Client: The target is a bacterial nucleotidyltransferase: MAGDQPSPLDTASAQVLRELAVRYGVRDIRVFGSRSRGDARPDSDLDLLVRVDYERGVGRRLVRFCLEASRLLGLRVDVVTERSLDPTLHARILREARALP

The starting binder is a nanobody: EVQLVESGGGLVQTGDSLRLSCAASGSISGAILLAWFRQAPGKQRELVARVFGNGGTRYADFAKVRFTISRDTAKQTVYLQMSSLRPEDTAVYYCAVLRSGTTYWGQGTQVTVSS

In silico complex, binder last:
């Protein structure tokens, strides 16, 4: 039986992101970039594609999510939404994005 | 609500060991993450060590040989055992607990390592 594809993030770190996501109104977190391909270094950025409800204060909440996640995980966390993506990158990032474990 | 109080800091010499404690006023049994951070003068607060809800631990590179994080849930306490202390370890050490979506921070304990 073939083994499972390596997760883009360990389950403990994923749980931290889930806890923070509830607080800051962030949904559907997926990992893209080098960590989704399984070739990231331990200090590689964590690139996240997320969904949010576009209501008053969403920008502030995303910044707080990103800062707190970076602090608690000990790495740079970058967050994008589908709305913020350049259309030419949209299809590639969506294809490469993987759900949290 | 969880209130955290660090203790065990002090002035020590290079090469000494020191054990920091972080006493919680509430339960930490449901915490997703328990961590120690430090902040040296003029620098940003940095992660030292983490213990996750599943018991796994992770350390910053500077700490992984010399420091050990642990917890005692019966005593609602998180520990940082520090060995082979160096002047560059001089900082205020803070504990942090992530529980129910909120990160709680202590007020810190000073560690000063003289050469």
């Amino acid at each position: 039986m073939a083994g499972d594809q390596p997760s883009p993030l360990d389950t403990a770190s994923a749980q931290v992101l889930r806890e923070l996501a509830v607080r800051y109104g962030v949904r559907d977190i997926r990992v893209f970039g080098s960590r989704s391909r399984g070739d990231a270094r331990p200090d590689s950025d964590l690139d996240l594609l997320v969904r949010v409800d576009y209501e008053r204060g969403v920008g502030r909440r995303l910044v707080r999510f990103c800062l707190e996640a970076s602090r608690l995980l000990g790495l740079r966390v970058d967050v994008v939404t589908e709305r913020s993506l350049d259309p030419t990158l949209h299809a590639r990032i969506l294809r490469e994005a993987r759900a949290l474990p | 609500e969880v209130q955290l109080v660090e203790s065990g800091g002090g002035l020590v010499q290079t090469g000494d060991s020191l054990r920091l404690s972080c006493a919680a006023s509430g339960s930490i049994s449901g915490a997703i993450l328990l961590a120690w951070f430090r902040q040296a003068p003029g620098k940003q607060r940095e992660l030292v060590a983490r213990v996750f809800g599943n018991g796994g631990t992770r350390y910053a590179d500077f700490a992984k040989v010399r420091f050990t994080i642990s917890r005692d849930t019966a005593k609602q306490t998180v520990y940082l055992q520090m060995s082979s202390l160096r002047p560059e370890d001089t900082a205020v050490y803070y504990c942090a607990v992530l529980r129910s979506g909120t990160t709680y921070w202590g007020q810190g304990t000073q560690v000063t390592v003289s050469s």

Where do they meet?

Consultant: Mostly on helices, where the target's V16, L72 and L73 offer hydrophobic surface amid charged E19, R23, E68 and R71, with D10 in a nearby loop. All three binder CDRs take part, along with framework F37 and W105. Numbering is sequential along each chain, rather than by an antibody scheme. Every structure and binding effect here is computed, not observed. Each variant is compared with the parent sequence, meaning the best binder so far.

Client: Take F52G and R58D in CDR2, with S100T and G101A in CDR3. F52 packs against target A12 and V16, R58 forms a salt bridge with D10, S100 grazes E19, and G101's backbone hydrogen-bonds to E19. How does predicted affinity change?

Consultant: It falls, and no reliable pose emerges. Glycine removes a packing ring and aspartate puts negative charge near target D10. Either could contribute.

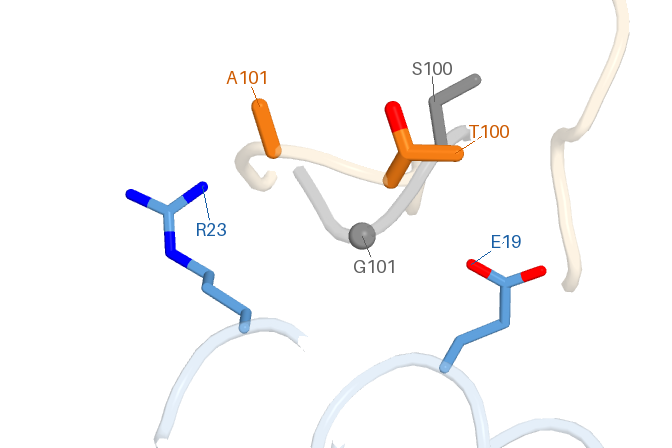
S100T and G101A near target E19 and R23, laid onto the parent's pose, with old side chains gray, new ones orange and target residues blue. In every panel, a dashed line is a polar contact in that particular model; the text counts only contacts that most of the models share.

Client: I32 in CDR1 rests on target Q15, V16 and E19, while G101 bonds to E19. Is I32T with G101K likely to gain or lose affinity?

Consultant: Likely to lose it, with the pose uncertain. Threonine may be too polar against target V16, or lysine too long for its spot.

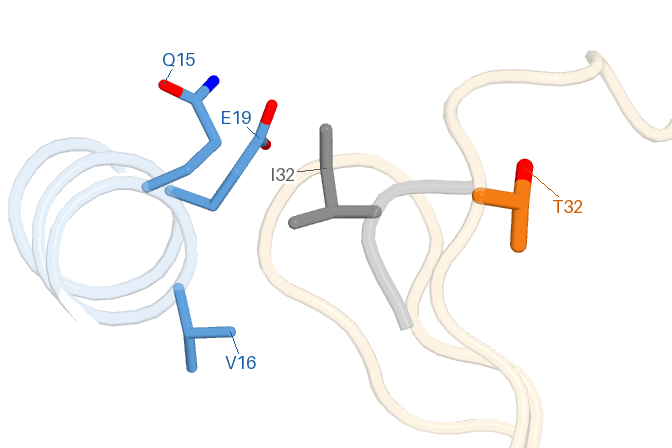
I32T beside target Q15, V16 and E19, laid onto the parent's pose.

Client: G56 in CDR2 has no lasting target contact. Would G56V loosen the grip?

Consultant: No, the predicted grip tightens, and this becomes the parent sequence. V56 has no lasting contact either, so the interface doesn't explain the gain. Valine might restrain a flexible loop.

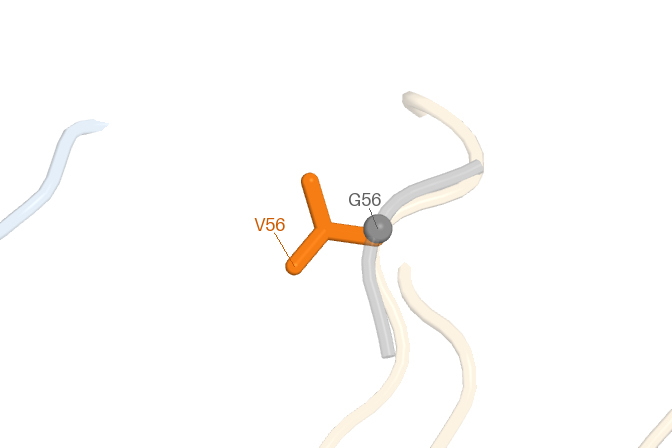
G56V, with no target residue close enough to draw.

Client: How does I32V with G101S rank? I32 lies against target Q15, V16 and E19, and G101 has its backbone bond to E19.

Consultant: Far above the parent sequence in predicted binding, so both edits carry forward. V32 keeps the same partners. S101 retains the backbone bond, adds hydrogen bonds to target E19's side chain and backbone, and packs against V22 and R23. A small hydroxyl fitting around E19 is a plausible cause, though neither edit appears alone.

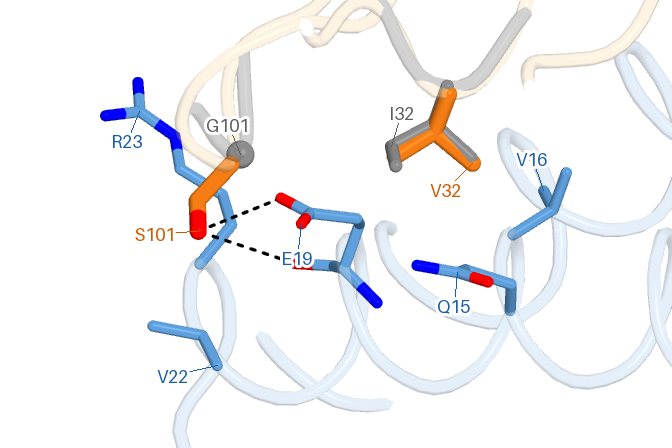
I32V and G101S with target Q15, V16, E19, V22 and R23.

Client: R50 in CDR2 hydrogen-bonds to the backbone of target L72 and L73 and leans on L73. T103 in CDR3 hydrogen-bonds to target E68. Does R50K with T103E make a better binder?

Consultant: No, a much worse one by prediction, without a dependable pose. Lysine may not reproduce arginine's branched hydrogen bonding, and glutamate probably repels target E68.

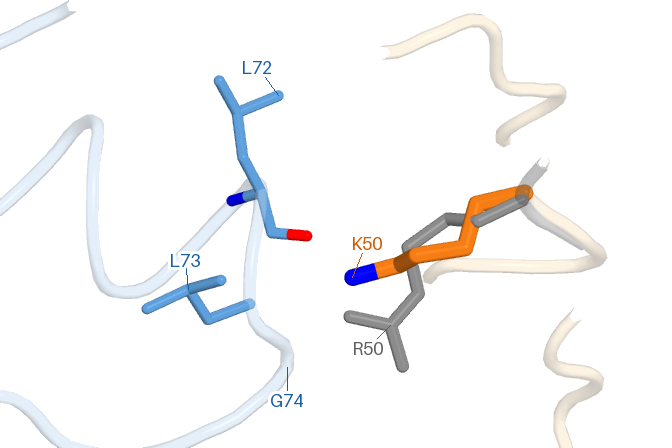
R50K near target L72, L73 and G74, laid onto the parent's pose.

Client: Consider V32A, F52L, R58K and T103V. V32 touches target Q15, V16 and E19, F52 covers A12 and V16, R58 pairs with D10, and T103 bonds to E68. Is binding raised, lowered or preserved?

Consultant: Predicted binding is lowered. A32 reaches only target V16, L52 shifts to A12 and S13, and K58 trades the salt bridge for packing on G74. V103 merely brushes L20, E68 and L72. Binder L33, N54 and S101 gain packing, while R50 loses its bond to target L72 and S101 leaves R23. Thinner packing at 32 and the missing hydroxyl at 103 are plausible costs.

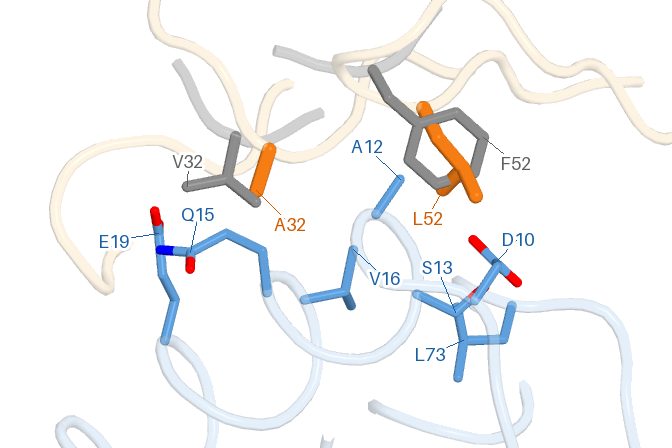
F52L and V32A with target residues including A12, S13, V16 and E19.

Client: What happens to predicted affinity with R50K, F52L, N54R and S101L? R50 holds the target's L72 and L73 backbone, F52 covers A12 and V16, N54 in CDR2 grazes A12, and S101 bonds to E19 and touches V22 and R23.

Consultant: It falls steeply, and the pose is unresolved. Leucine cannot make serine's side-chain hydrogen bonds, one likely cost among four edits.

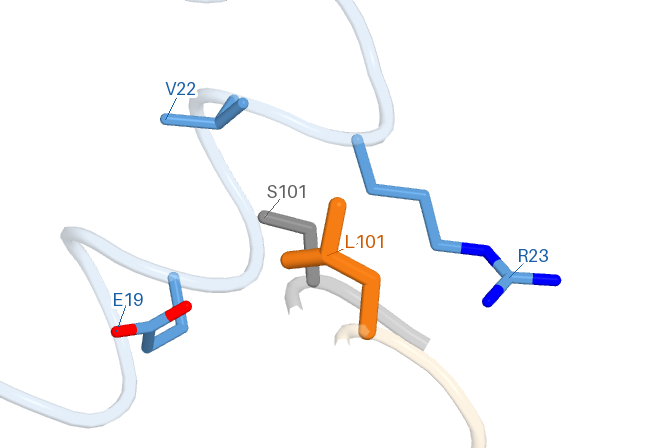
S101L with target E19, V22 and R23.

Client: R50 bonds to target L72 and L73, R58 pairs with D10, S100 skims E19, and T103 bonds to E68. Is affinity likely to rise or fall with R50T, R58K, S100N and T103H?

Consultant: Likely to fall sharply, with no trustworthy pose. Threonine probably lacks arginine's reach, and histidine may crowd target E68.

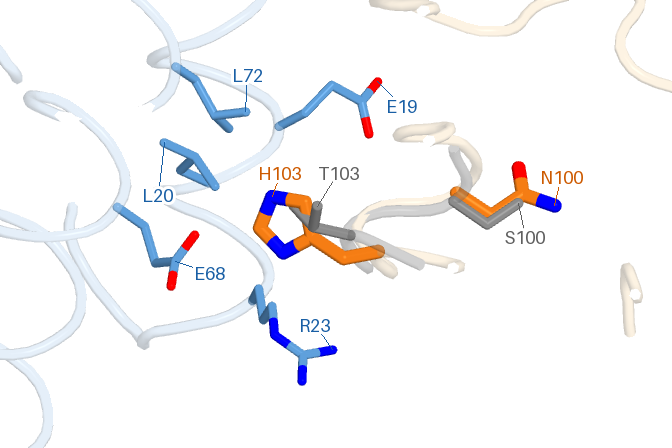
T103H and S100N with target residues including E19, R23 and E68.

Client: Would S29A, F52L, R58K and R99L loosen the grip? S29 in CDR1 and R99 in CDR3 have no stable contacts, F52 covers target A12 and V16, and R58 pairs with D10.

Consultant: No, the modelled grip tightens, giving a new parent sequence. L52 sits on target A12 and S13, K58 on G74, and L99 grazes E19, while A29 stays clear. Binder L33 gains target V16 and N54 gains A12, though R50 loses its L72 bond and S101 leaves R23. The D10 salt bridge thus seems dispensable. F52L and R58K also appear in an earlier, losing variant, so the accompanying edits apparently matter.

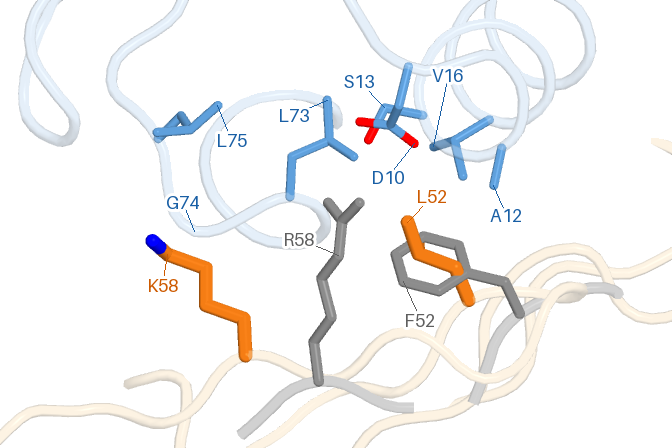
F52L and R58K with target residues including D10, A12, S13 and G74.

Client: Where does V32I, L98Y, S101V and T102P rank as a set? V32 touches target Q15, V16 and E19. In CDR3, L98 packs against target V16, E19 and L20, S101 bonds to E19 and touches V22, and T102 now only brushes R23.

Consultant: Far below the parent sequence in the predictions, with no convincing pose. Valine lacks serine's hydroxyl, tyrosine may overfill leucine's space, and proline could distort the loop.

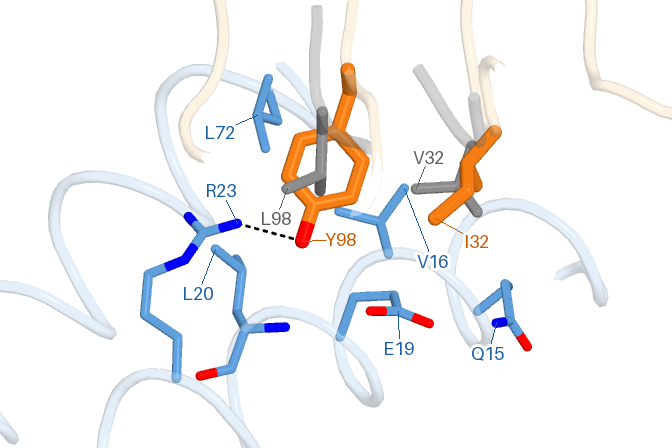
L98Y and V32I with target residues including V16, E19 and L20.

Client: N54 rests on target A12, L98 on V16, E19 and L20, S100's backbone now bonds to E19, and T102 brushes R23. Do N54V, L98Y, S100H and T102Y improve the binder?

Consultant: No, it is predicted to be much worse, and its placement is uncertain. Three rings may crowd CDR3 against the target helix. L98Y recurs, which makes it a suspect without isolating it.

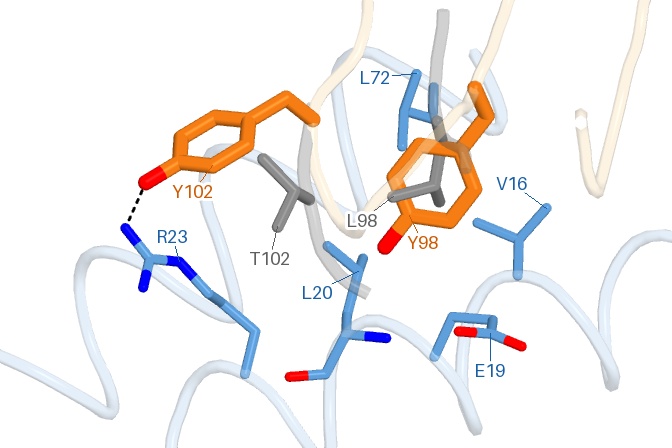
L98Y and T102Y with target residues including V16, L20 and R23.

Client: Consider V32A, L52F, V56G and T103V. V32 touches target Q15, V16 and E19, L52 touches A12 and S13, V56 has no regular partner, and T103 bonds to E68. What happens to binding?

Consultant: Predicted binding is greatly lowered. A32 keeps only target E19, V103 loses the E68 bond, and G56 stays clear. F52 returns to target A12 and V16, R50 regains its L72 bond and L73 packing, and K58 leaves G74 to pair with D10, while N54 leaves A12. Those recovered contacts apparently cannot offset the losses, which may include valine's benefit at 56.

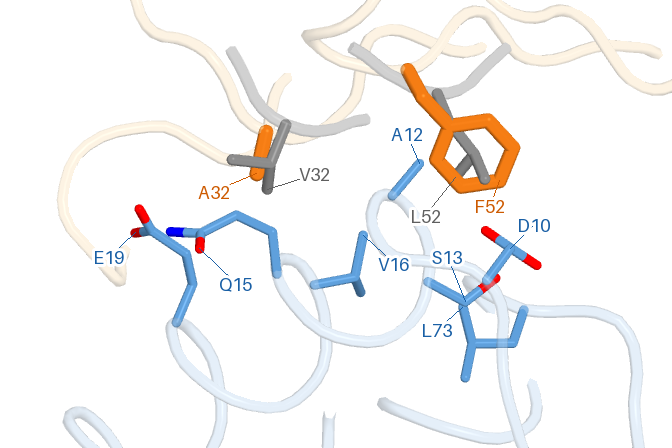
L52F and V32A with target residues including A12, V16 and E19.

Client: L33 in CDR1 spans target V16 and L72, and L52 lies on A12 and S13. How does predicted affinity respond to L33Q with L52W?

Consultant: It drops sharply, leaving no credible pose. Glutamine puts a polar group against hydrophobic surface, and tryptophan may be too bulky beside the helix.

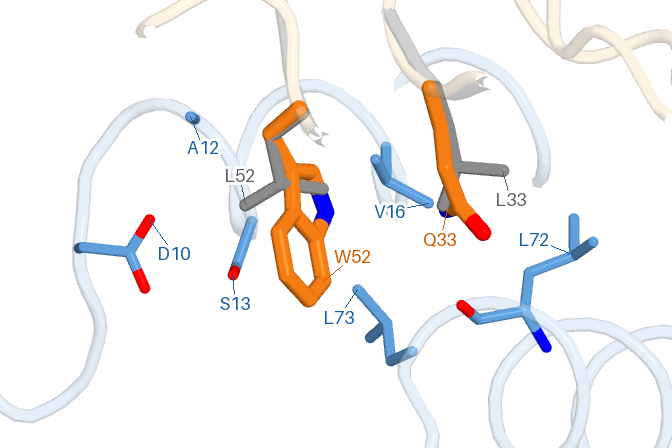
L52W and L33Q near target A12, S13, V16 and L72, laid onto the parent's pose.

Client: V32 packs against target Q15, V16 and E19. Is V32E likely to gain or lose affinity?

Consultant: Likely to lose a great deal, and the pose is unsettled. This edit stands alone, so the loss is its own. A carboxylate probably fares poorly against hydrophobic V16 and negative E19 on the target.

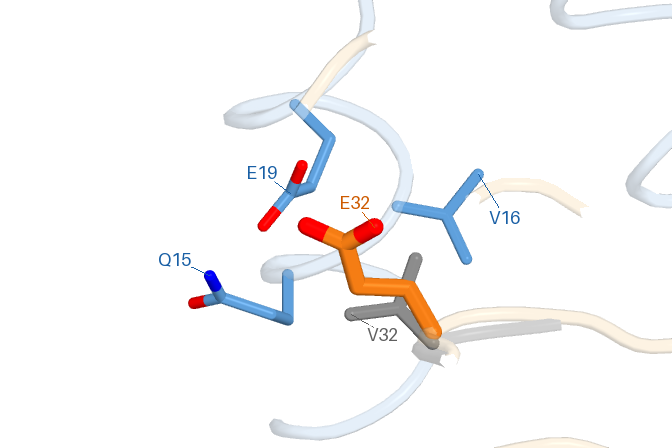
V32E beside target Q15, V16 and E19, laid onto the parent's pose.

Client: A29 makes no sustained contact, and K58 rests on target G74. Would A29S with K58R weaken the grip?

Consultant: Yes, the predicted grip loosens. S29 stays clear, while R58 hydrogen-bonds to target L73's backbone and packs against G74 and L75. The contacts grow, so they don't explain the decline.

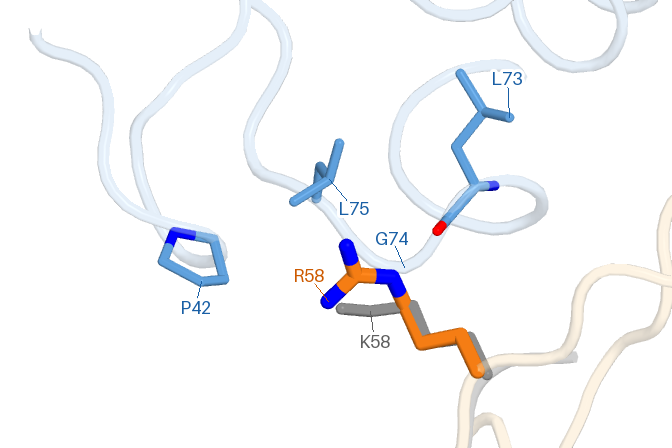
K58R with target P42, L73, G74 and L75.

Client: T102 grazes target R23, and T103 bonds to E68. How does T102S with T103I rank?

Consultant: Below the parent sequence in predicted binding. S102 still grazes target R23, while I103 packs against R23 and E68 without the hydrogen bond. Hydrophobic bulk seems a poor substitute for a hydroxyl between these charged residues.

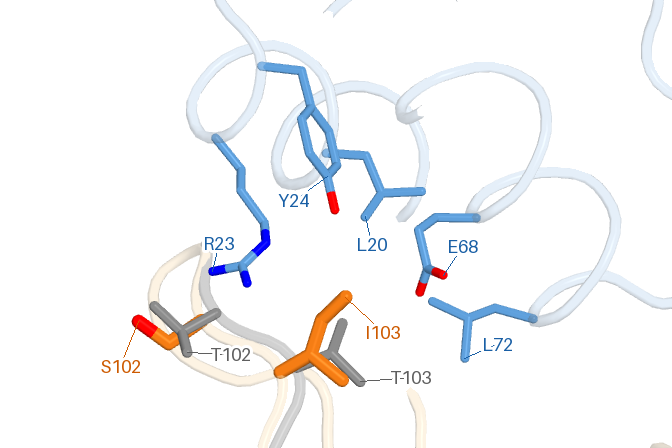
T103I and T102S with target residues including R23 and E68.

Client: Do V32A, L52N, S101T and T103P make a better binder? V32 touches target Q15, V16 and E19, L52 touches A12 and S13, S101 bonds to E19 and touches V22, and T103 bonds to E68.

Consultant: No, a far worse one is predicted, with no secure pose. Alanine and asparagine probably weaken packing, and proline cannot donate to target E68. T101 keeps a hydroxyl, but its extra methyl might not fit.

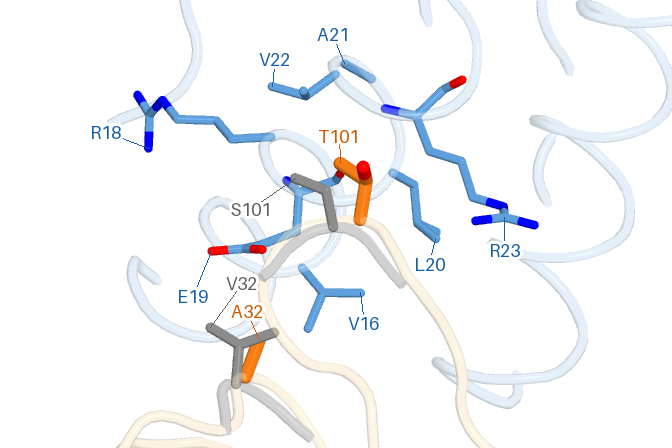
S101T and V32A near target V16, E19, V22 and R23, laid onto the parent's pose.

Client: Consider L33A, L98V, L99F and S101G. L33 spans target V16 and L72, L98 meets V16, E19 and L20, L99 skims E19, and S101 bonds to E19 and touches V22. Is binding raised or lowered?

Consultant: Predicted binding is lowered greatly, and the pose is unclear. Shortening L33 and L98 probably uncovers the hydrophobic patch, while glycine removes the hydroxyl serving target E19.

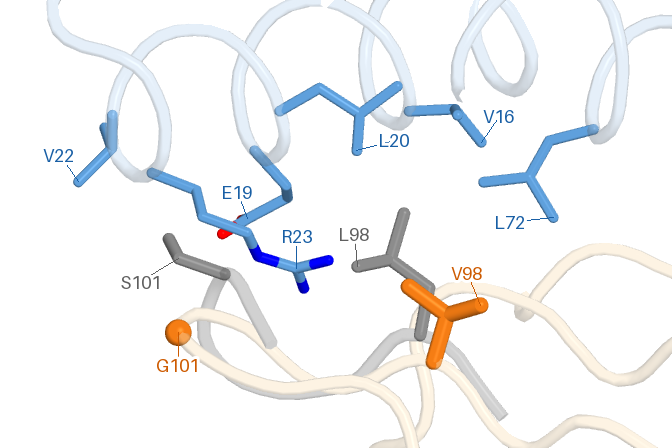
S101G and L98V with target residues including V16, E19, L20 and V22.

Client: Which design is best overall?

Consultant: The one carrying S29A, I32V, F52L, G56V, R58K, R99L and G101S. Its predicted binding is far better than the start's, and its modelled interface is moderately confident. Its sequence is: EVQLVESGGGLVQTGDSLRLSCAASGSIAGAVLLAWFRQAPGKQRELVARVLGNGVTKYADFAKVRFTISRDTAKQTVYLQMSSLRPEDTAVYYCAVLLSSTTYWGQGTQVTVSS

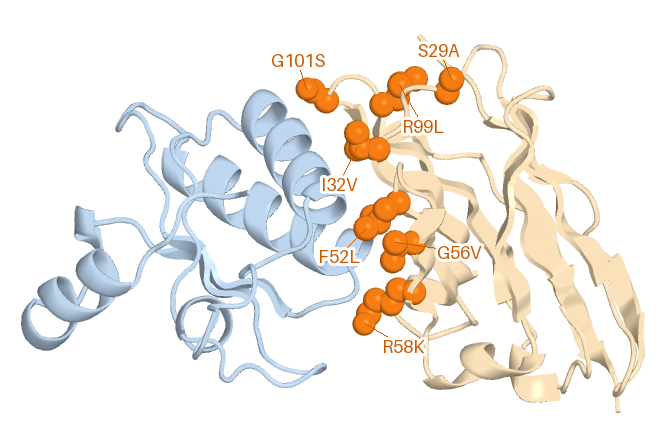
The final complex, with the target pale blue, the binder pale orange, and side chains differing from the start as orange spheres.

Client: What does this target want from a binder?

Consultant: The predictions favor medium-sized aliphatic side chains, binder V32, L33 and L98, around target V16, with L33 and F37 covering L72. Binder L52 and N54 rest on target A12, and K58 on G74. They also favor small hydroxyls facing the target's glutamates: S101 at E19, supported by S100's backbone, and T103 at E68. Valine is preferred to glycine at binder position 56, despite lacking contacts.

They disfavor glutamate at binder position 32 most clearly. On weaker evidence from combined edits, avoid shrinking the aliphatic residues, adding rings or proline to CDR3, and replacing R50, S101 or T103. An extra contact or a salt bridge to target D10 does not by itself ensure better predicted binding.